Target, a DUF2442 domain-containing protein: MILNITNVEYLGDYSLLCLFNNGKKKRVDLTPLLSYPAFEELKDKSKFIQFGLDGTIFWANGADVSPEYLFDHGVDEA
Starting binder, a nanobody: QVQLQESGGGLVQAGGSLRLSCTASGRRASAWNIGWFRQAPGKEREFVATVNSLGTTTDYADSVKGRFTISRDNAKNTVYLQMNSLKPEDTAVYYCAAALGFITSDEELYSYWGQGTQVTVSS

Co-folded model of the target and the binder:
């Protein structure tokens, strides 16, 4: 199965609740990504919350995060 | 990364109707929220209506509620603004714009803008 994000909810700070197409939910803290140049402007939380979803999470500047990263770095949620 | 093209503008008599279209192209074109804004001569650009990427949530400026309806057809990557009961004060250049996140009336949060289409309502 190709892993996809089917729903995303903002949890505050730089954390997102991701629902995957395999039925799993994971809380993911994206703070570690903010040190990368493509994600630096997302330190501004008003920009961070302006994400879109198209198979995975993406932002207006073209930055995105693979579903595999979100799955591997997330904490299981019931 | 999203290109927007408005169409459907023109001249219409007061009380008439007009439907504007905003066609999006580019990568992930259907994943963006779309808003309509308008600017009359000598006035600041103002919010008109917005719809989320799924077409399930909408918002309207008070001045157009009950007269204008926003909708989208993601199979065509197109957002429509149906304008009924038009008034001379609706005369403006209408712009569509794209944003991510929650729908918003704040034009500063829109990342990409179309070129605009003229709507003229004669009395």
């Amino acid at each position: 199965m190709i892993l996809n994000i089917t729903n995303v909810e903002y949890l505050g700070d730089y954390s997102l609740l991701c629902l995957f197409n395999n039925g799993k939910k994971k809380r993911v803290d994206l703070t570690p990504l903010l040190s990368y140049p493509a994600f630096e402007e997302l330190k501004d939380k008003s920009k961070f919350i302006q994400f879109g979803l198209d198979g995975t999470i993406f932002w207006a500047n073209g930055a995105d995060v693979s579903p595999e990263y979100l799955f591997d770095h997330g904490v299981d949620e019931a | 990364q999203v290109q927007l093209q408005e169409s459907g503008g023109g001249l219409v008599q007061a009380g008439g109707s007009l439907r504007l279209s905003c066609t999006a192209s580019g990568r992930r074109a259907s994943a963006w929220n779309i808003g309509w804004f308008r600017q009359a001569p000598g006035k600041e650009r103002e919010f008109v209506a917005t719809v989320n990427s799924l077409g399930t949530t909408t918002d309207y400026a008070d001045s157009v509620k009950g007269r204008f309806t926003i909708s989208r057809d993601n199979a065509k990557n197109t957002v429509y603004l149906q304008m009924n009961s038009l008034k001379p004060e609706d005369t403006a250049v209408y712009y569509c714009a794209a944003a991510l996140g929650f729908i918003t009336s704040d034009e500063e949060l829109y990342s990409y803008w179309g070129q605009g289409t003229q709507v003229t309502v004669s009395s």

Residues are numbered sequentially along each chain as shown, not by an antibody numbering scheme. Every structure and every outcome below is a computed prediction; nothing has been measured in an assay.

The modelled site on the target is mostly loop. Gln50, Phe51 and Gly52 form one stretch, Asp54 follows close behind, and Phe58, Trp59 and Ala60 form another, with Asp64 a little further along. It therefore offers exposed aromatic surface beside a patch of negative charge.

The starting nanobody meets this site with two of its variable loops, CDR1 and CDR3. In CDR1, Arg28 forms salt bridges with the target's Asp54 and Asp64 and also lies against Phe58. Ala31 touches Phe58, and Trp32 covers Phe58 and Ala60. In CDR3, Leu100 sits among Phe51, Gly52, Phe58, Trp59 and Ala60. Gly101 shares a backbone-to-backbone hydrogen bond with Phe51, Leu109 lies on Gln50 and bonds to it through its own backbone, and the side chain of Tyr112 bonds to the backbone of Ala60. This is the first working design. Each candidate below is compared with the working design of its moment, and replaces it only if it is predicted to bind better.

The first candidate is L100D, in CDR3. Benchmarked against the working design, the L100D variant is predicted to rank far lower for binding. Leu100 fills a largely greasy setting made by the target's Phe51, Phe58, Trp59, Ala60 and Gly52. With Asp100 the model no longer settles on an arrangement it trusts, so the new contacts cannot be read. A likely reason is that a charged side chain is poorly suited to surroundings this hydrophobic. The working design keeps Leu100.

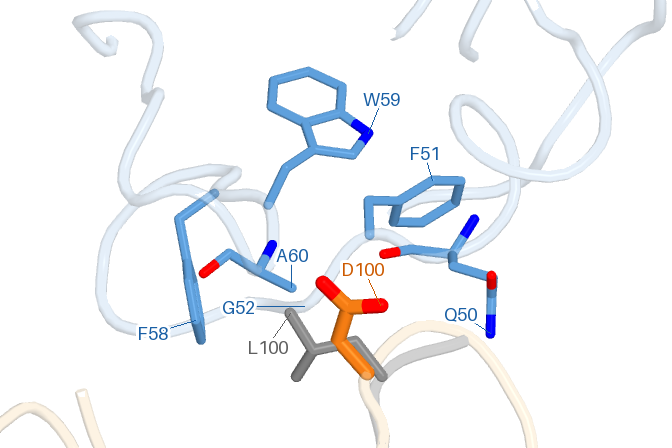
L100D on the binder, laid onto the earlier design's pose, with the old side chain in gray, the new one in orange and target residues including Phe51, Phe58 and Trp59 in blue. Throughout, dashed lines are the polar contacts of just the one model drawn; the text goes by what most predictions agree on, which may be fewer bonds.

The next candidate tries L100H at the same place. Swapped into the working design, the L100H change is predicted to impair binding to the target severely. Leucine's contacts with Phe51, Gly52, Phe58, Trp59 and Ala60 are again the ones at stake, and again no reliable placement emerges for the new residue. Histidine has a ring and some bulk, but it is polar, which probably makes it a poor substitute for leucine here. The working design is unchanged.

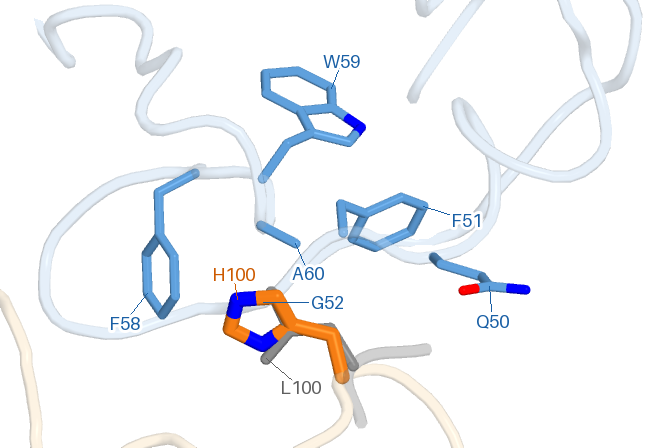
L100H on the binder, with the target's Phe51, Phe58, Trp59 and Ala60 among the residues drawn.

Attention moves to CDR1 with W32L. Binding is evaluated in the model for W32L, which is predicted to hurt it badly. Trp32 spreads over the target's Phe58 and Ala60. Leucine is also hydrophobic, yet the model finds no dependable pose with it. Greasiness alone is apparently not enough; the broad aromatic ring of tryptophan may be what suits Phe58. Trp32 stays.

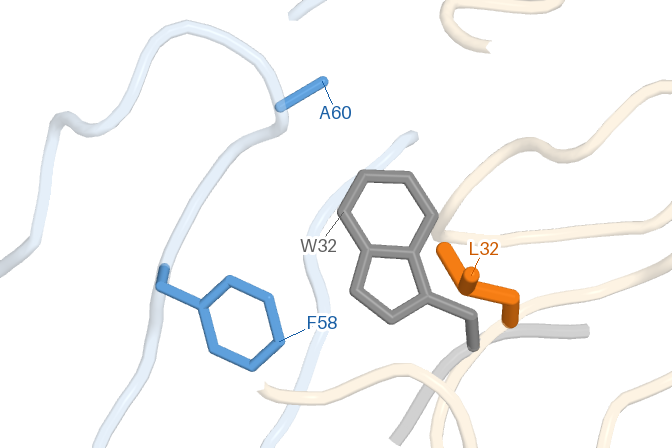
W32L on the binder, beside the target's Phe58 and Ala60.

The replacement R28L, also in CDR1, comes next. With R28L tried, binding to the target drops steeply, per model. Arg28 does two jobs in the working design: its positive charge pairs with the target's Asp54 and Asp64, and its long side chain rests against Phe58. Leucine could offer some greasy contact but cannot form a salt bridge, and its position in the complex is not predicted with confidence. The loss of charge opposite two acids is the probable cause. Arg28 remains.

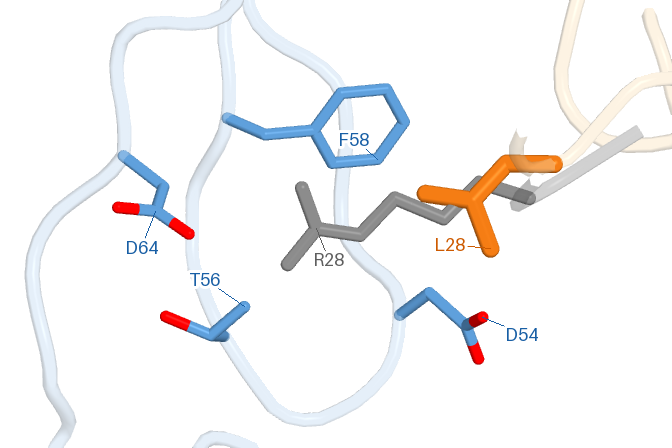
R28L on the binder, facing the target's Asp54, Phe58 and Asp64.

Still in CDR1, the following candidate is A31K. The A31K variant is likely to bind the target more avidly than the working design, according to the prediction. Ala31 is small and uncharged and reaches only Phe58. Lys31 keeps contact with Phe58, extends to Asp54 and forms a salt bridge with it. A positive charge placed beside an acidic residue plausibly accounts for the gain. This replacement is carried forward, so the working design now has Lys31.

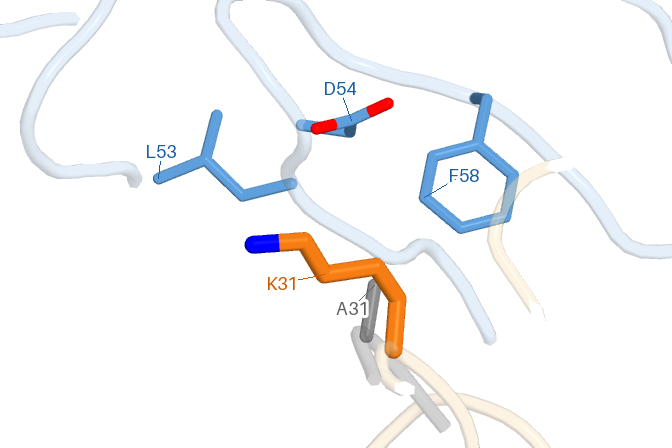
A31K on the binder, near the target's Asp54 and Phe58.

On this updated design, L100N is tested. Benchmarked against the working design, the L100N variant is predicted to rank far lower for binding. Leu100 now has a hydrogen bond from its backbone to the target's Gln50, in addition to its contacts with Phe51, Gly52, Phe58, Trp59 and Ala60. With Asn100, the predicted complex loses its definition. Asparagine is uncharged but strongly polar, so it presumably cannot replace leucine's hydrophobic contact. Leu100 is retained.

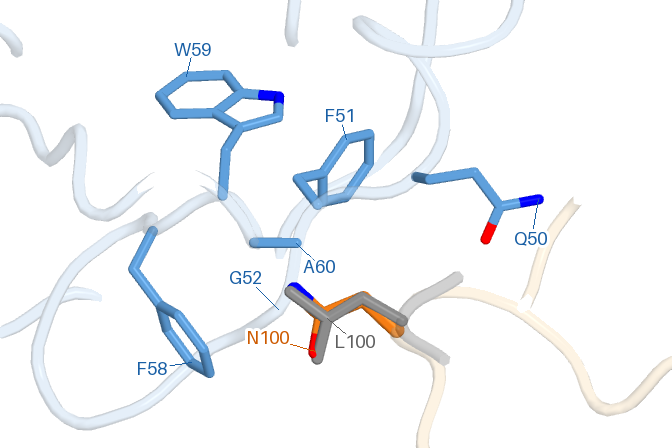
L100N on the binder, with the target's Gln50, Phe51, Phe58 and Trp59 among the residues drawn.

W32L returns, this time alongside Lys31. Swapped into the working design, the W32L change is predicted to impair binding to the target by a wide margin. Trp32 has the same partners as before, Phe58 and Ala60, and leucine once more leaves the model without a trustworthy pose. The extra salt bridge from Lys31 does not rescue the exchange, which fits the idea that an aromatic ring matters at this position. Trp32 stays in place.

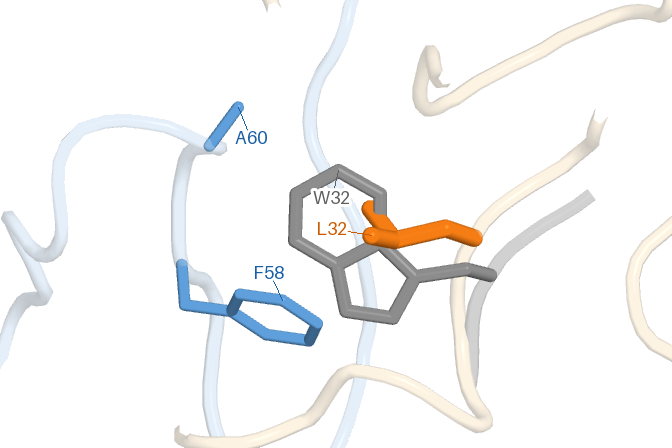
W32L on the binder carrying Lys31, beside the target's Phe58 and Ala60.

The next candidate is L100T. Binding is evaluated in the model for L100T, which is predicted to hurt it heavily. Threonine is smaller than leucine and carries a hydroxyl group, so it likely offers too little hydrophobic surface to Phe51, Phe58, Trp59 and Ala60. No dependable contacts can be assigned to Thr100. The working design goes on with Leu100.

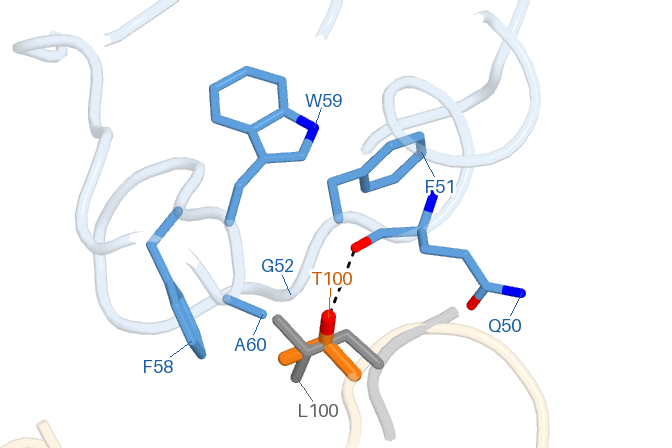
L100T on the binder, with the target's Phe51, Phe58, Trp59 and Ala60 among the residues drawn.

At position 32, the replacement is now W32S. With W32S tried, binding to the target drops sharply, per model. Serine is small and polar where tryptophan is large and aromatic, so the cover over the target's Phe58 and Ala60 is probably lost. The pose itself is too uncertain to show what Ser32 does instead. Trp32 is kept.

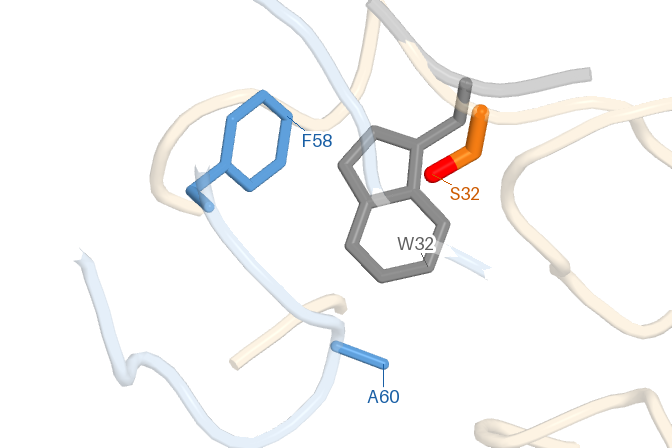
W32S on the binder, beside the target's Phe58 and Ala60.

R28L is tried again, now with Lys31 nearby. The R28L variant is likely to bind the target far less avidly than the working design, by the same kind of prediction. Arg28 still pairs with Asp54 and Asp64 and still lies against Phe58. Lys31 supplies a second positive charge near Asp54, but it evidently does not make Arg28 dispensable in the model, where the complex with Leu28 is again poorly defined. A neutral side chain likely leaves the acidic patch undersupplied with positive charge. Arg28 stays.

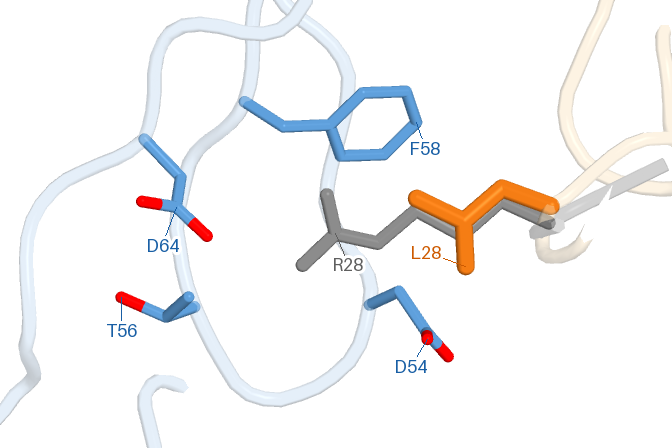
R28L on the binder carrying Lys31, facing the target's Asp54, Phe58 and Asp64.

Another residue for position 32 follows, W32Y. Benchmarked against the working design, the W32Y variant is predicted to rank about equally for binding. Tyr32 touches the same two target residues as Trp32, Phe58 and Ala60. Tyrosine is a little smaller and has a hydroxyl group, but it is still aromatic, which may be why it is tolerated. The model also drops the backbone hydrogen bond between the binder's Gly101 and the target's Phe51, with no clear net cost. Since there is no gain, Trp32 remains in the working design.

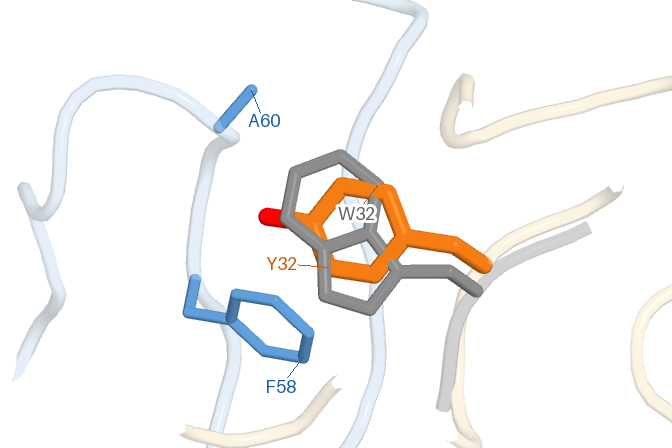
W32Y on the binder, beside the target's Phe58 and Ala60.

Position 100 comes up again with L100G. Swapped into the working design, the L100G change is predicted to impair binding to the target drastically. Glycine has no side chain beyond a hydrogen, so it cannot fill the space among Phe51, Phe58, Trp59 and Ala60 that leucine occupies. That missing bulk is the simplest explanation, although the complex with Gly100 is not modelled reliably. Leu100 is kept.

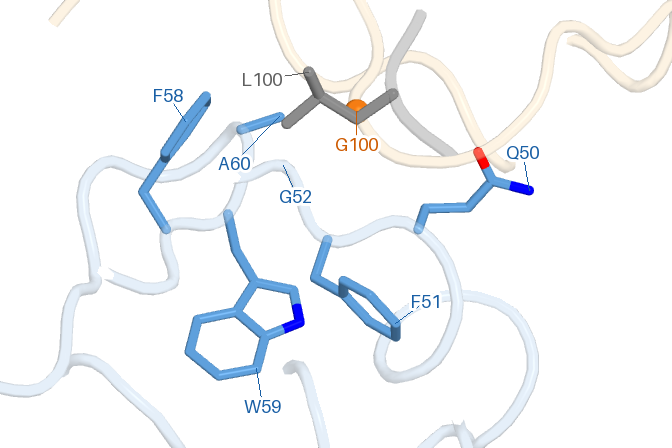
L100G on the binder, with the target's Phe51, Phe58, Trp59 and Ala60 among the residues drawn.

The next candidate, S111G, lies near the end of CDR3. Binding is evaluated in the model for S111G, which is predicted to hurt it, though the complex stays readable. Ser111 makes only marginal contact with the target's Ala60, and Gly111 makes none that lasts. The more notable change is nearby: the backbone hydrogen bond from the binder's Leu109 to Gln50 disappears. Glycine is unusually flexible, so it may loosen this part of the loop. Ser111 stays.

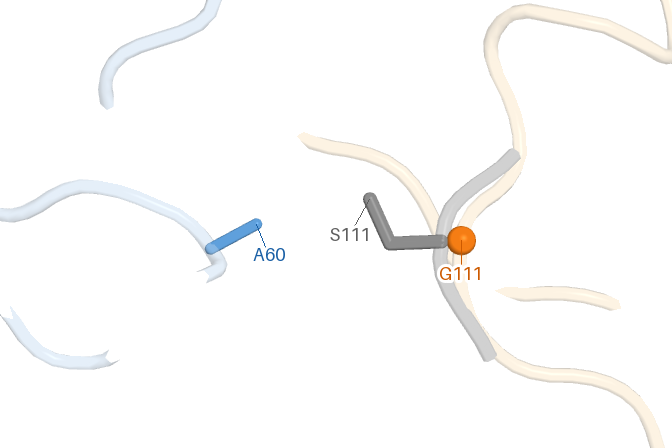
S111G on the binder, near the target's Ala60.

Back in CDR1, the candidate is K31W. With K31W tried, binding to the target drops dramatically, per model. Lys31 holds a salt bridge to Asp54 and also touches Phe58. Tryptophan gives up that charge, but charge cannot be the whole story, since the starting design managed with an uncharged alanine here. The bulk of the large ring is a likely added problem, though the uncertain pose does not show where it goes. Lys31 is retained.

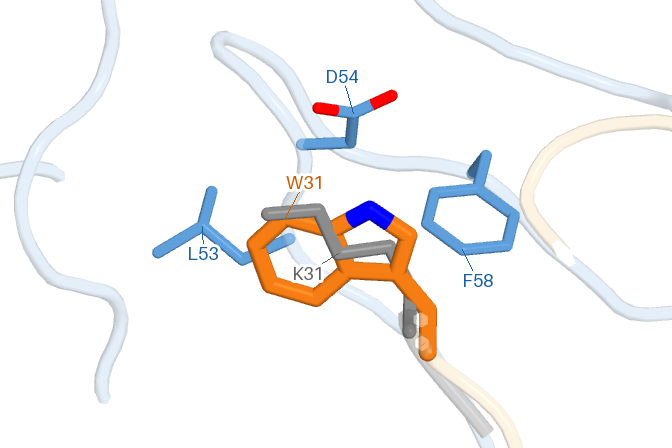
K31W on the binder, near the target's Asp54 and Phe58.

A99W follows, next to Leu100 in CDR3. The A99W variant is likely to bind the target far less avidly than the working design, as predicted. Ala99 has no lasting contact with the target, so there is no lost interaction to blame, and the contacts do not explain the result. One possibility is that so large a side chain disturbs the loop that presents Leu100. Ala99 remains.

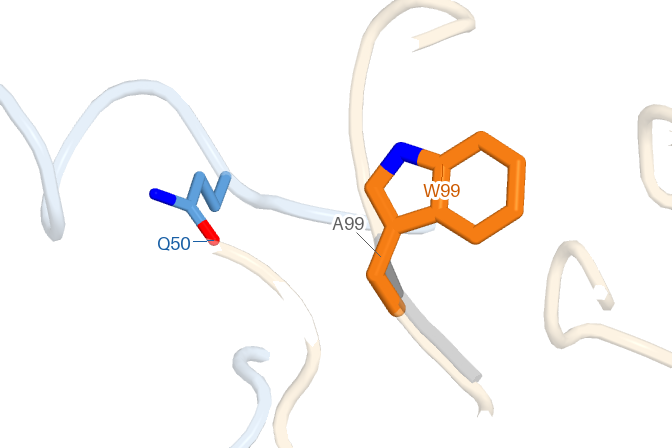
A99W on the binder, with the target's Gln50 drawn.

On the other side of Leu100, the replacement is G101Y. Benchmarked against the working design, the G101Y variant is predicted to rank far lower for binding. Gly101 contributes through its backbone, which shares a hydrogen bond with the backbone of the target's Phe51. Tyrosine adds a large side chain where there was none, and the model can no longer place the complex with confidence. Crowding is the probable reason; loss of the hydrogen bond alone seems a weaker one, because W32Y also lost it without a clear penalty. Gly101 stays.

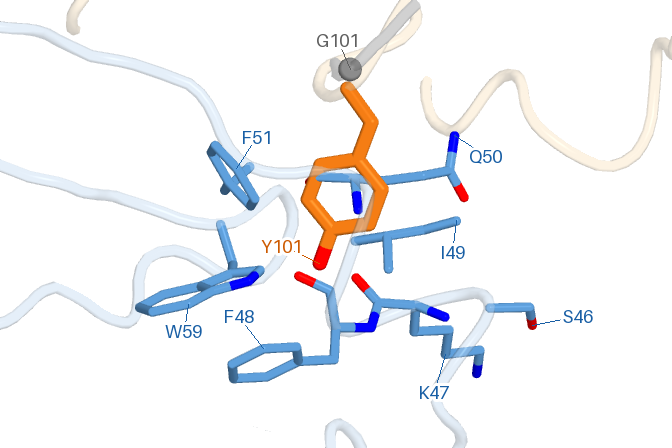
G101Y on the binder, laid onto the earlier design's pose, with the target's Gln50, Phe51 and Trp59 among the residues drawn.

L109N is next, further along CDR3. Swapped into the working design, the L109N change is predicted to boost binding to the target. Leu109 rests on Gln50 and bonds to it through its backbone, leaving its greasy side chain with a polar neighbour. Asn109 keeps the contact and forms a hydrogen bond with Gln50 through its side chain. Matching a polar side chain to a polar partner is a reasonable explanation. The replacement is carried forward, and the working design now has both Lys31 and Asn109.

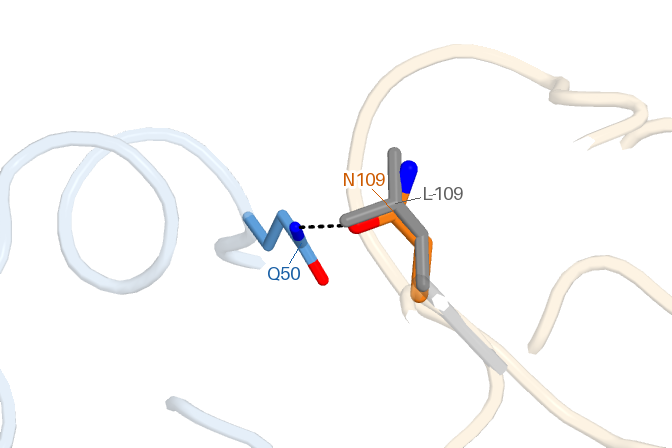
L109N on the binder, beside the target's Gln50.

The next candidate is R28G. Binding is evaluated in the model for R28G, which is predicted to hurt it greatly. Here the new contacts can be read. Gly28 keeps only a trace of contact with Asp54, and the salt bridges to Asp54 and Asp64 are gone, along with the contact to Phe58. The salt bridge between the binder's Lys31 and Asp54 vanishes too. Removing the charged side chain probably weakens the hold on the whole acidic patch. Arg28 stays.

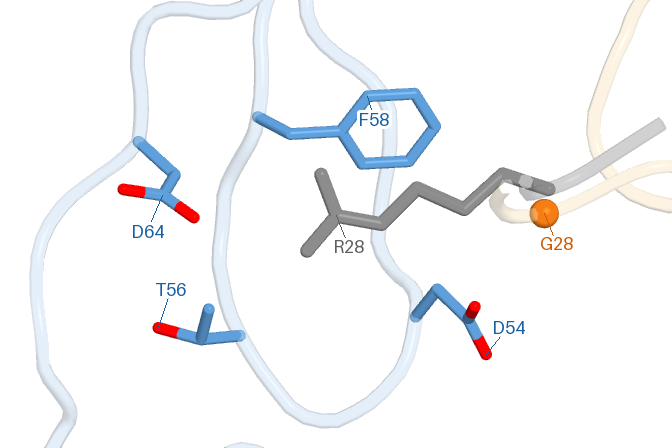
R28G on the binder, facing the target's Asp54, Phe58 and Asp64.

E108M comes next, beside Asn109. With E108M tried, binding to the target holds roughly steady, per model. Glu108 is only loosely near the target's Lys47, and Met108 has no lasting contact at all. So slight an interaction was probably contributing little, despite the opposite charges. The replacement brings no gain and is not adopted, so Glu108 stays.

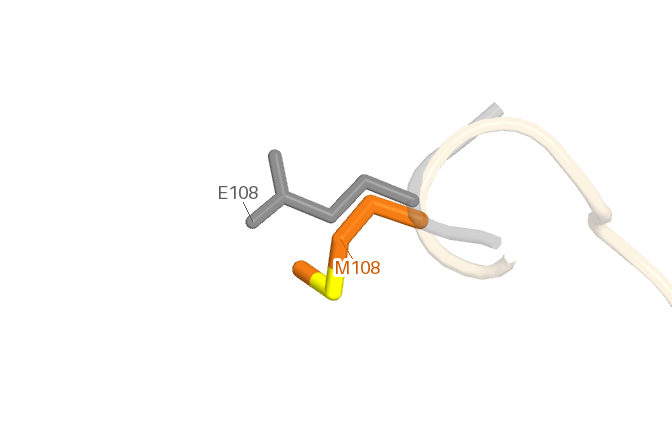
E108M on the binder, with no target residue close enough to be drawn.

The overall best is therefore the design with A31K and L109N. It is predicted to rank far better than the starting nanobody, and its modelled interface carries moderate confidence.

Final binder: QVQLQESGGGLVQAGGSLRLSCTASGRRASKWNIGWFRQAPGKEREFVATVNSLGTTTDYADSVKGRFTISRDNAKNTVYLQMNSLKPEDTAVYYCAAALGFITSDEENYSYWGQGTQVTVSS

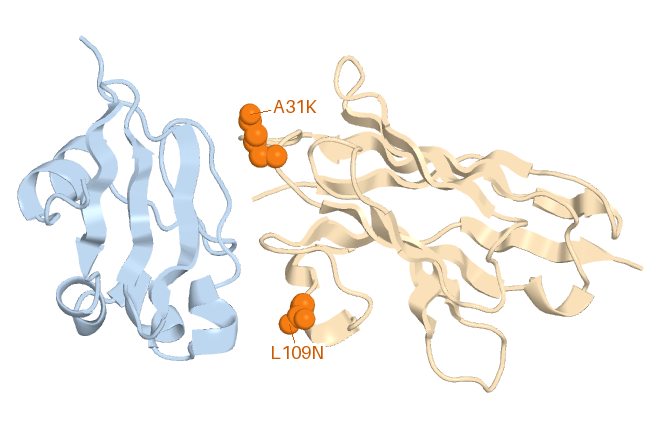
The whole final complex, with the target in pale blue, the binder in pale orange, and the side chains of A31K and L109N as orange spheres.

What the predictions favor for this target is a binder that answers two different surfaces. The acidic patch at Asp54 and Asp64 calls for positive charge from CDR1. Arg28 appears essential in the model, since neither leucine nor glycine can stand in for it. Lysine at position 31 improves on alanine, while tryptophan there is strongly disfavored. In the final model Arg27 also forms a salt bridge with Asp64, though no replacement tests its importance.

The aromatic and greasy surface around Phe51, Phe58, Trp59 and Ala60 calls for hydrophobic bulk at position 100. Leucine outperforms every alternative tried, whether charged, polar, smaller or lacking a side chain; other large hydrophobic residues remain untested. Position 32 favors an aromatic ring over Phe58 and Ala60: tryptophan and tyrosine are predicted to do about equally well, whereas leucine and serine fail.

At the edge of the site, Gln50 favors a polar partner, and asparagine at position 109 is predicted to serve it better than leucine. The stretch around Leu100 is best left slim, because a bulky aromatic at position 99 or 101 is heavily disfavored. Serine at 111 is preferable to glycine, even though it hardly meets the target itself. Position 108 looks more permissive, at least toward methionine. Tyr112, whose side chain bonds to the backbone of Ala60, is never varied, so keeping it is the cautious choice rather than a tested lesson.